User: The target is a GOLD domain-containing protein, possibly just one domain of it: MKKIALFLVLVVTLFSCTTDNNDRENFNFDILPVESYILPESFKLGETYEIKLKYQRPTSCHIYQGLYYDKNLNTRTIAIQTATKANQVCTLELPPLSEVSFNFLVTATGSYIFKFYKGKDADDKNLFESVEIQVIP

The starting binder is a nanobody, numbered sequentially along its chain: EVQLLESGGGLVQPGGSLRLSCAASGRIDNIFMMAWFRQAPGKERELVSEIANPELTYYADSVKGRFTISRDNSKNTLYLQMNSLKPEDTAVYYCNAFIIGFSSFLDYWGQGTLVTVSS

Folding the sequences together gives this model.
Amino acid sequence: MKKIALFLVLVVTLFSCTTDNNDRENFNFDILPVESYILPESFKLGETYEIKLKYQRPTSCHIYQGLYYDKNLNTRTIAIQTATKANQVCTLELPPLSEVSFNFLVTATGSYIFKFYKGKDADDKNLFESVEIQVIP
Amino acid sequence: EVQLLESGGGLVQPGGSLRLSCAASGRIDNIFMMAWFRQAPGKERELVSEIANPELTYYADSVKGRFTISRDNSKNTLYLQMNSLKPEDTAVYYCNAFIIGFSSFLDYWGQGTLVTVSS
């Protein structure tokens, strides 16, 4: 007589789903679009320009954490980095536009292409606005 | 690609101090946050402290008041000042760098530095 231990491995996972929601224990991070920017019509080689940007914080709890700034040949990709503290209760009132700037030293001839992040479209694809600025010797 | 190199580990008596360093190199322009994790023998790795800037800093309860995290962006170096060390602080300490991308988040890890607190 064979004992058929039909272990119905109903893998009742005896493991409680104790995954605390630890995806961000202390902070949440957001990359935000550049609302607007001020660029000159052209650059002069060797000069430094202050590039001013404006962006919208989604809540008053968003803390500026520097620019996303990627350099690839003559292209500069720019976005706003922010964080919020986890489990913080924030007002839904939209704060005023925030302003930030960076200094840009013109070291190459030809042109520069600035790609400003403009958020995501309805298909969750990243949108960019590109501006080409010529360098005048 | 980001490369992280920890240093400053060693053997210290209880109540002593150590300062850990983590030098970041490579494509470091977009490092958003850096952290120290530790893993004691037979335990899971745990977050010790993390920093984006002095105003956005976290400490685990077990180290609060004894450890100080700091970041020198001019040297691309993360520090952990560890004071009043206890045997329970014995672990391999790992440096972590966190980058926010448009499509994904990226984590980079160092190879670790051993801290032993023993008489």

Model: All structures and binding outcomes here are computational predictions, and none has been measured.

User: Is valine in place of the binder's Leu56 favourable or unfavourable?

Model: Unfavourable, by prediction. Leu56, in CDR2, rests against the target's Phe27, Gln65 and Lys85. The variant has no reliable pose, perhaps because valine is too short to reach them.

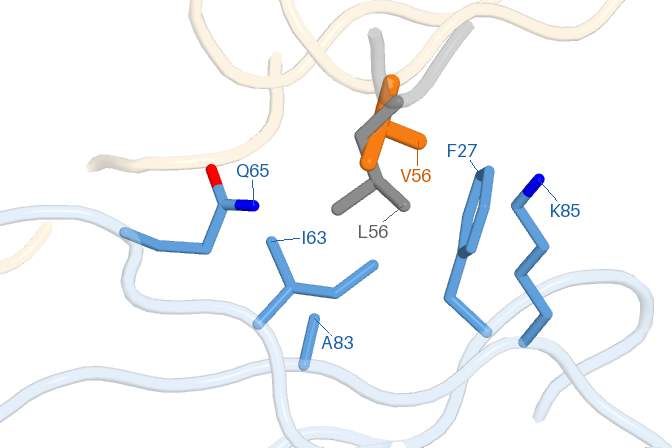
Valine replacing Leu56, overlaid on the earlier pose near target Phe27, Gln65 and Lys85, with the old side chain gray, the new orange and target residues blue. Throughout, dashed lines are the polar contacts of just the one model drawn; the description keeps to bonds found in a majority of the models.

User: Would aspartate in place of Phe98 make a stronger or weaker candidate?

Model: Weaker, the model suggests. This CDR3 ring lies against target Phe29, and a small charged group probably suits that oily surface poorly. No dependable pose emerges.

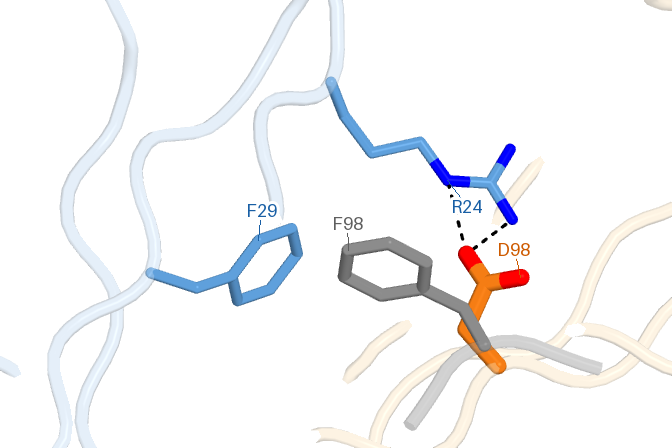
Aspartate replacing Phe98, with target Arg24 and Phe29.

User: Is asparagine in place of Phe102 bad news?

Model: Yes, predicted binding falls sharply. Phe102, in CDR3, nestles among the target's Ile31, Tyr68, Thr77, Ala79, Tyr117, Asn126 and Phe128. Small, polar asparagine presumably cannot fill this largely hydrophobic site, and the pose becomes uncertain.

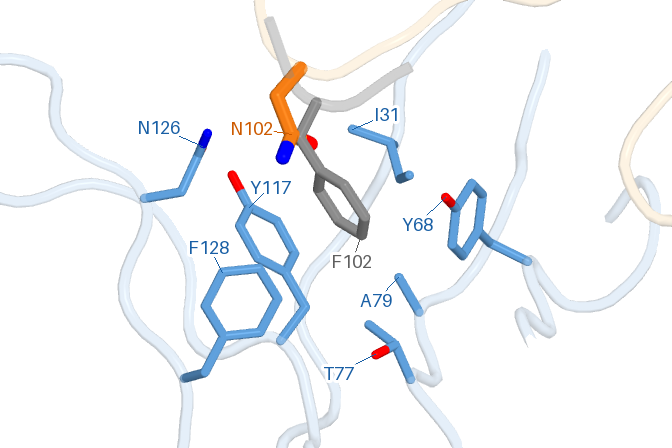
Asparagine replacing Phe102, overlaid on the earlier pose near target Ile31, Tyr68, Tyr117 and Phe128.

User: Does serine in place of Asp29 give a better binder?

Model: No, they are predicted to be on par. Either residue at this CDR1 position only grazes target Tyr69. The salt bridge between binder Arg27 and target Asp70 disappears without evident cost.

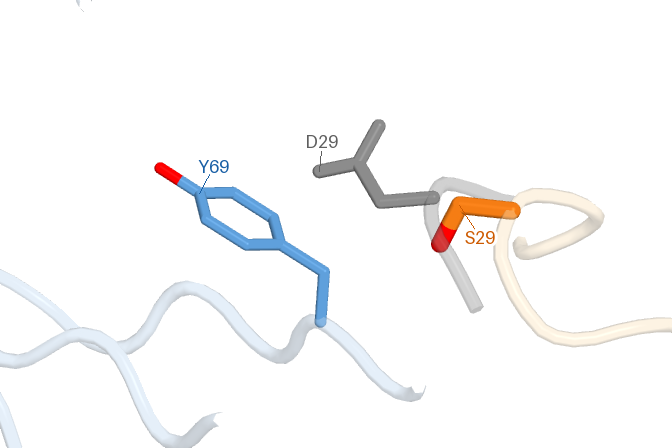
Serine replacing Asp29, with target Tyr69.

User: True or false: isoleucine in place of Phe102 strengthens binding.

Model: False; predicted binding is essentially unchanged. Isoleucine keeps the target contacts except Ile31 and Thr77, while binder Arg27 again loses its salt bridge. Set beside asparagine, this suggests the site needs hydrophobic bulk, though not necessarily a ring.

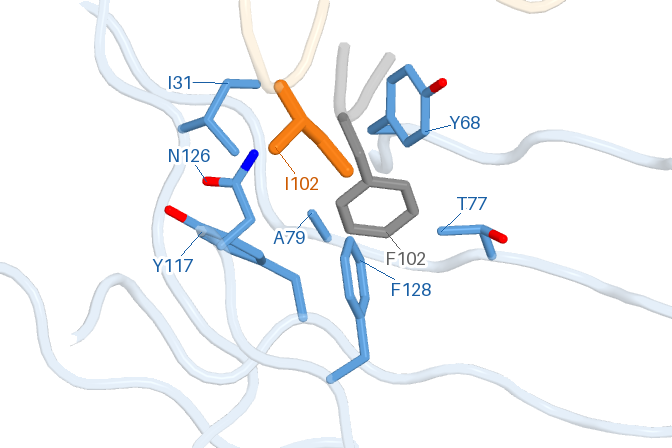
Isoleucine replacing Phe102, with target Tyr68, Ala79, Tyr117 and Phe128.

User: Is methionine in place of Ile100 likely to make the binder stickier?

Model: No, it is expected to change little. Methionine preserves this CDR3 position's packing against target Phe29 and Ile31 and adds Gln81, while binder Asn30 loses its hydrogen bond to the backbone of target Tyr69. Either hydrophobic side chain seems to serve.

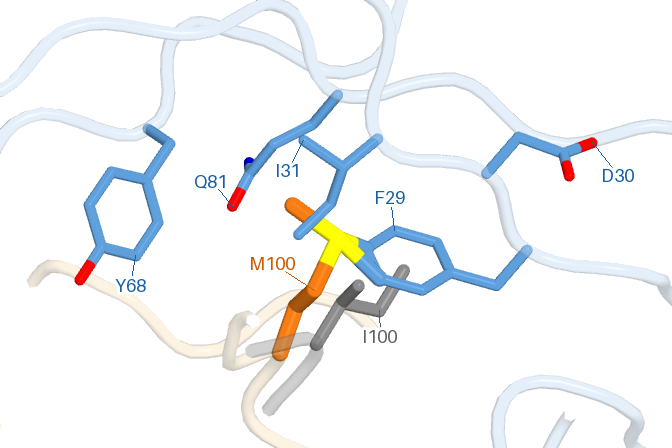
Methionine replacing Ile100, with target Phe29, Ile31 and Gln81.

User: Is lysine in place of Glu50 favourable or unfavourable?

Model: Unfavourable in the model. Glu50, in CDR2, forms a salt bridge with target Arg24, hydrogen-bonds to Asn26 and touches Phe27. Reversing the charge probably repels that arginine, and no convincing pose remains.

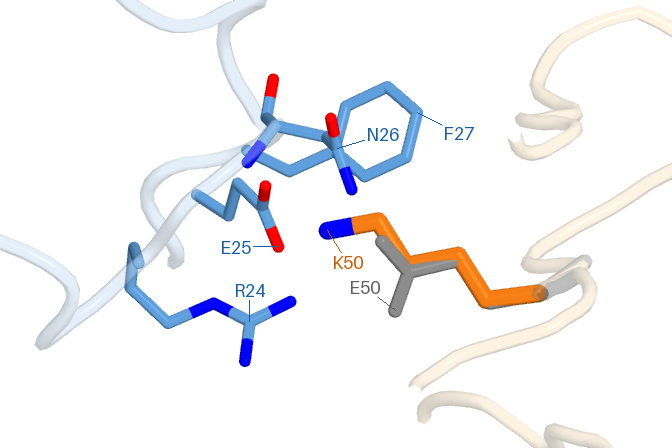
Lysine replacing Glu50, overlaid on the earlier pose near target Arg24, Asn26 and Phe27.

User: Would proline in place of Asn30 make a stronger or weaker candidate?

Model: Weaker, by prediction. Asn30, in CDR1, leans on target Tyr68 and hydrogen-bonds to the Tyr69 backbone. The variant has no trustworthy pose, possibly because proline's rigid ring distorts the loop.

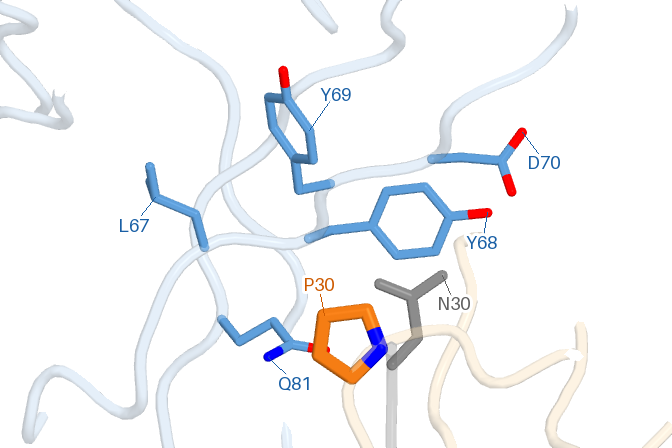
Proline replacing Asn30, overlaid on the earlier pose near target Tyr68 and Tyr69.

User: Is histidine in place of Asn30 bad news?

Model: Neither good nor bad, as modelled. Histidine lies against target Tyr68 and Asp70 without bonding to Tyr69. That bond therefore looks dispensable, so its loss alone is unlikely to explain the proline result.

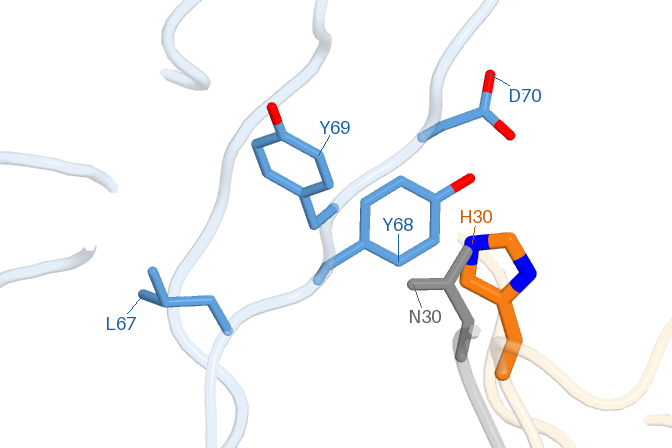
Histidine replacing Asn30, with target Tyr68, Tyr69 and Asp70.

User: Does glycine in place of Leu56 give a better binder?

Model: No, a much poorer one is predicted, with no reliable pose. Glycine leaves no side chain to meet target Phe27, Gln65 and Lys85. It fares worse than valine, suggesting that size matters here. The starting sequence remains the working design.

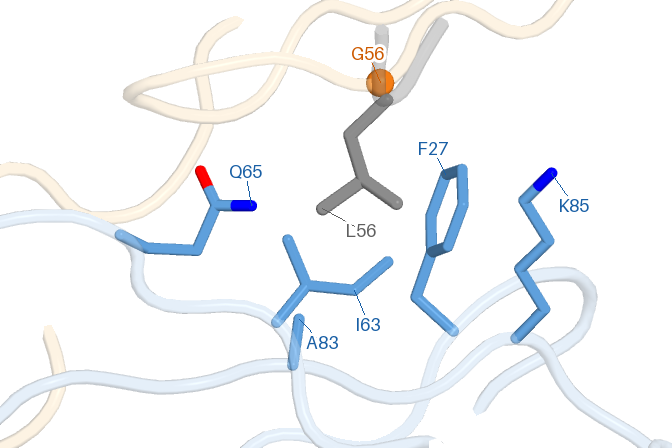
Glycine replacing Leu56, overlaid on the earlier pose near target Phe27, Gln65 and Lys85.

User: True or false: asparagine in place of Asp107 strengthens binding.

Model: True, predicted binding improves. Asp107, in CDR3, has no consistent target contact, whereas asparagine hydrogen-bonds to target Arg24. Binder Asn30 also gains a bond to target Asp70, while binder Leu56 leaves target Lys85. A neutral amide may suit a target stretch rich in aspartates. This variant becomes the working design.

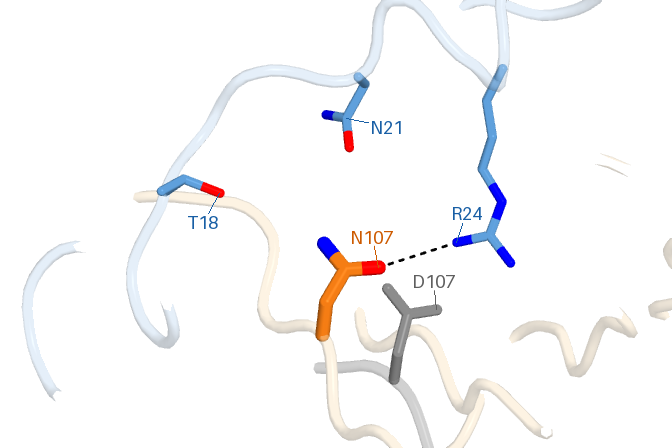
Asparagine replacing Asp107, with target Thr18, Asn21 and Arg24.

User: Is tyrosine in place of Phe105 likely to make the binder stickier?

Model: Yes, it is predicted to be stickier. Phe105, in CDR3, touches target Asn21 and Phe29. Tyrosine stays against Phe29 and hydrogen-bonds to its backbone, plausibly through the added hydroxyl. The pose also moves, bringing binder Leu56 onto target Phe29, so the gain may have several sources. The mutation joins the working design.

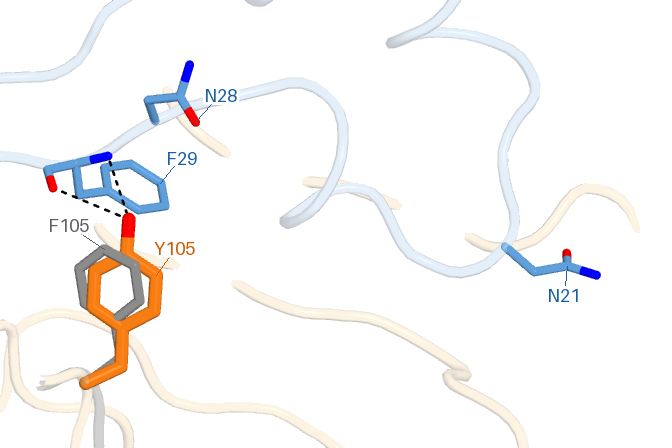
Tyrosine replacing Phe105, with target Asn21, Asn28 and Phe29.

User: Is leucine in place of Asn107 favourable or unfavourable?

Model: Strongly unfavourable, by prediction. In the working design's current pose, Asn107 only brushes target Arg24, and leucine just skims Ser16 and Arg24. The binder shifts, and its Asn30 trades bonds to target Tyr68 and Asp70 for one to the Tyr69 backbone. Leucine may suit these polar surroundings poorly, but the contacts hardly explain so large a drop.

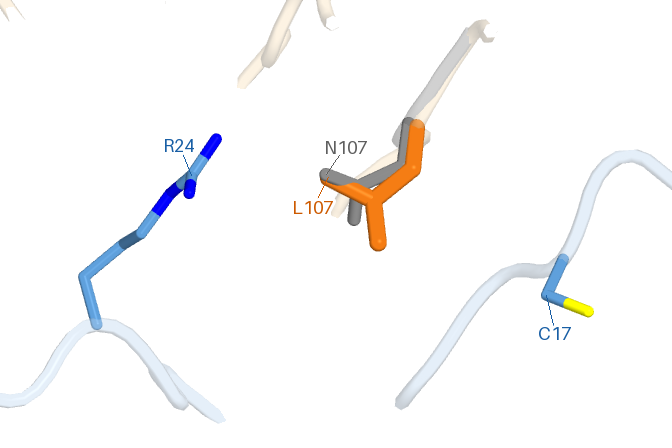
Leucine replacing Asn107, with the old binder overlaid on the new pose near target Cys17 and Arg24.

User: Would isoleucine in place of Ala52 make a stronger or weaker candidate?

Model: Weaker, according to the model. Ala52, in CDR2, has no lasting target contact, while isoleucine reaches target Phe27 and Gln65. The pose shifts, and binder Asn30 swaps partners in the same way. The extra bulk may displace the binder, so added contact need not help.

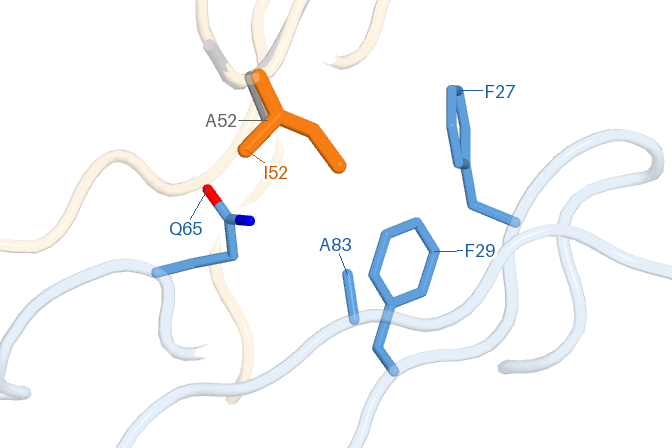
Isoleucine replacing Ala52, with the old binder overlaid on the new pose near target Phe27 and Gln65.

User: Is glycine in place of Ser103 bad news?

Model: Yes, predicted binding weakens. Ser103, in CDR3, hydrogen-bonds to target Asn126, whereas glycine only grazes target Lys120 in a shifted pose. Losing the hydroxyl and loosening the loop could both contribute.

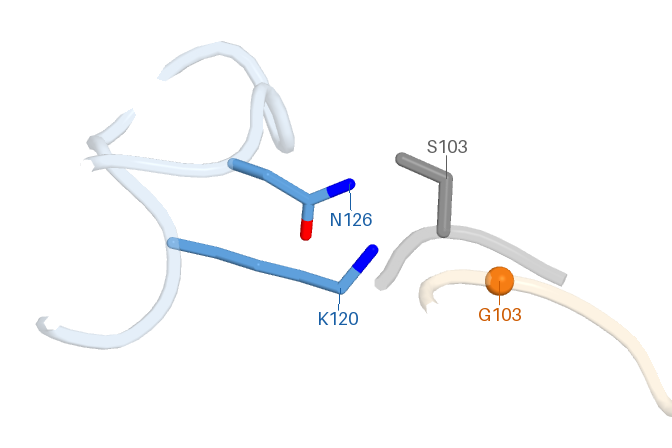
Glycine replacing Ser103, with target Lys120 and Asn126.

User: Does aspartate in place of Gly101 give a better binder than the working design?

Model: Yes, it is the better binder by prediction. Gly101, in CDR3, scarcely meets target Ile31, while aspartate hydrogen-bonds to target Tyr68. The pose shifts, and binder Phe32 gains a backbone bond to target Gln65 and contact with Thr82. These additions probably help. Binder Asn30 swaps partners here too, so that swap is not necessarily harmful. The working design takes this mutation.

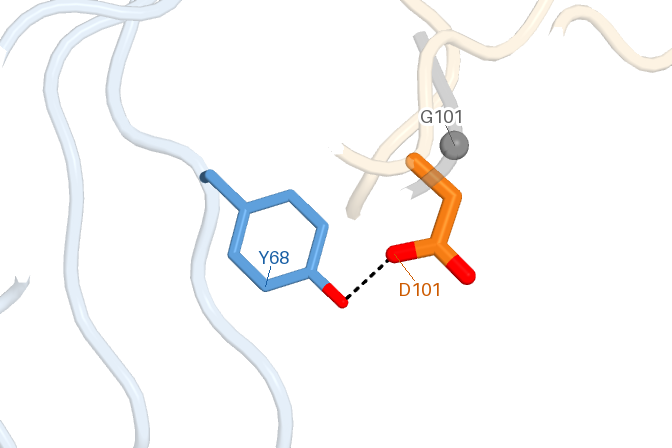
Aspartate replacing Gly101, with the old binder overlaid on the new pose near target Tyr68.

User: True or false: arginine in place of Tyr105 strengthens binding.

Model: False; predicted binding gets much weaker. Tyr105 now rests on target Asn21. Arginine instead forms a salt bridge with target Asp23, but binder Phe32 and Ala52 lose their backbone bonds to target Gln65. The new charge pair apparently cannot compensate for losing the ring and those bonds.

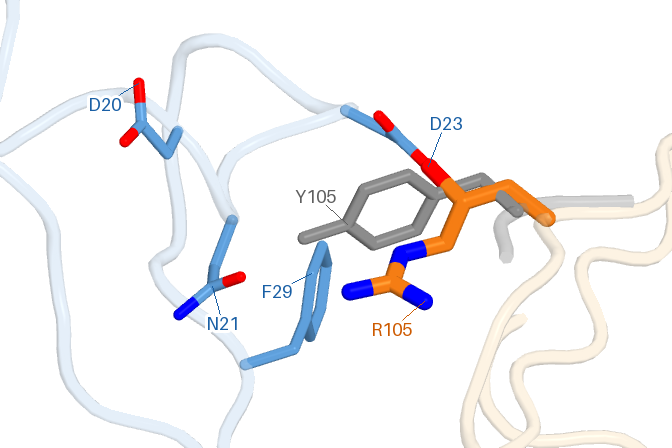
Arginine replacing Tyr105, with target Asp20, Asn21, Asp23 and Phe29.

User: Which design comes out best, and what does this target want?

Model: The best carries aspartate in place of Gly101, tyrosine in place of Phe105 and asparagine in place of Asp107. Its predicted binding is far better than the starting design's, with moderate confidence in the interface.

Its sequence is: EVQLLESGGGLVQPGGSLRLSCAASGRIDNIFMMAWFRQAPGKERELVSEIANPELTYYADSVKGRFTISRDNSKNTLYLQMNSLKPEDTAVYYCNAFIIDFSSYLNYWGQGTLVTVSS

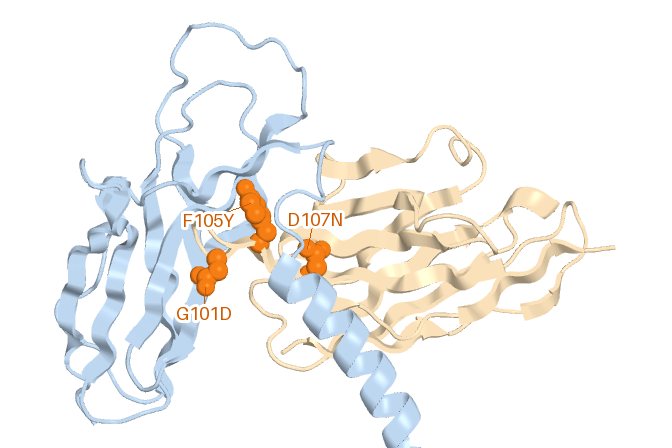
The final complex, with the target pale blue, the binder pale orange and the changed side chains as orange spheres.

The predictions favour a hydrophobic centre. Binder Phe98 and isoleucine or methionine at 100 cover target Phe29, and Leu56 covers target Phe27. Phenylalanine or isoleucine at binder position 102 fills the site around target Tyr68, Tyr117 and Phe128. Binder Phe32 and Met33 also meet target Phe29, though neither is varied.

Around that centre, they favour well-placed polar groups. In the final model, binder Glu50 pairs with target Arg24, Asp101 bonds to target Tyr68, Ser103 to target Lys120, and Asn107 to target Asp20, Asp23 and Arg24. Binder position 105 does best with tyrosine, and 52 does better with alanine than isoleucine.

In the binder, the predictions argue against shrinking Leu56, putting small polar residues at 98 or 102, and placing a positive charge at 50 or 105. They also disfavour proline at 30, glycine at 103 and leucine at 107.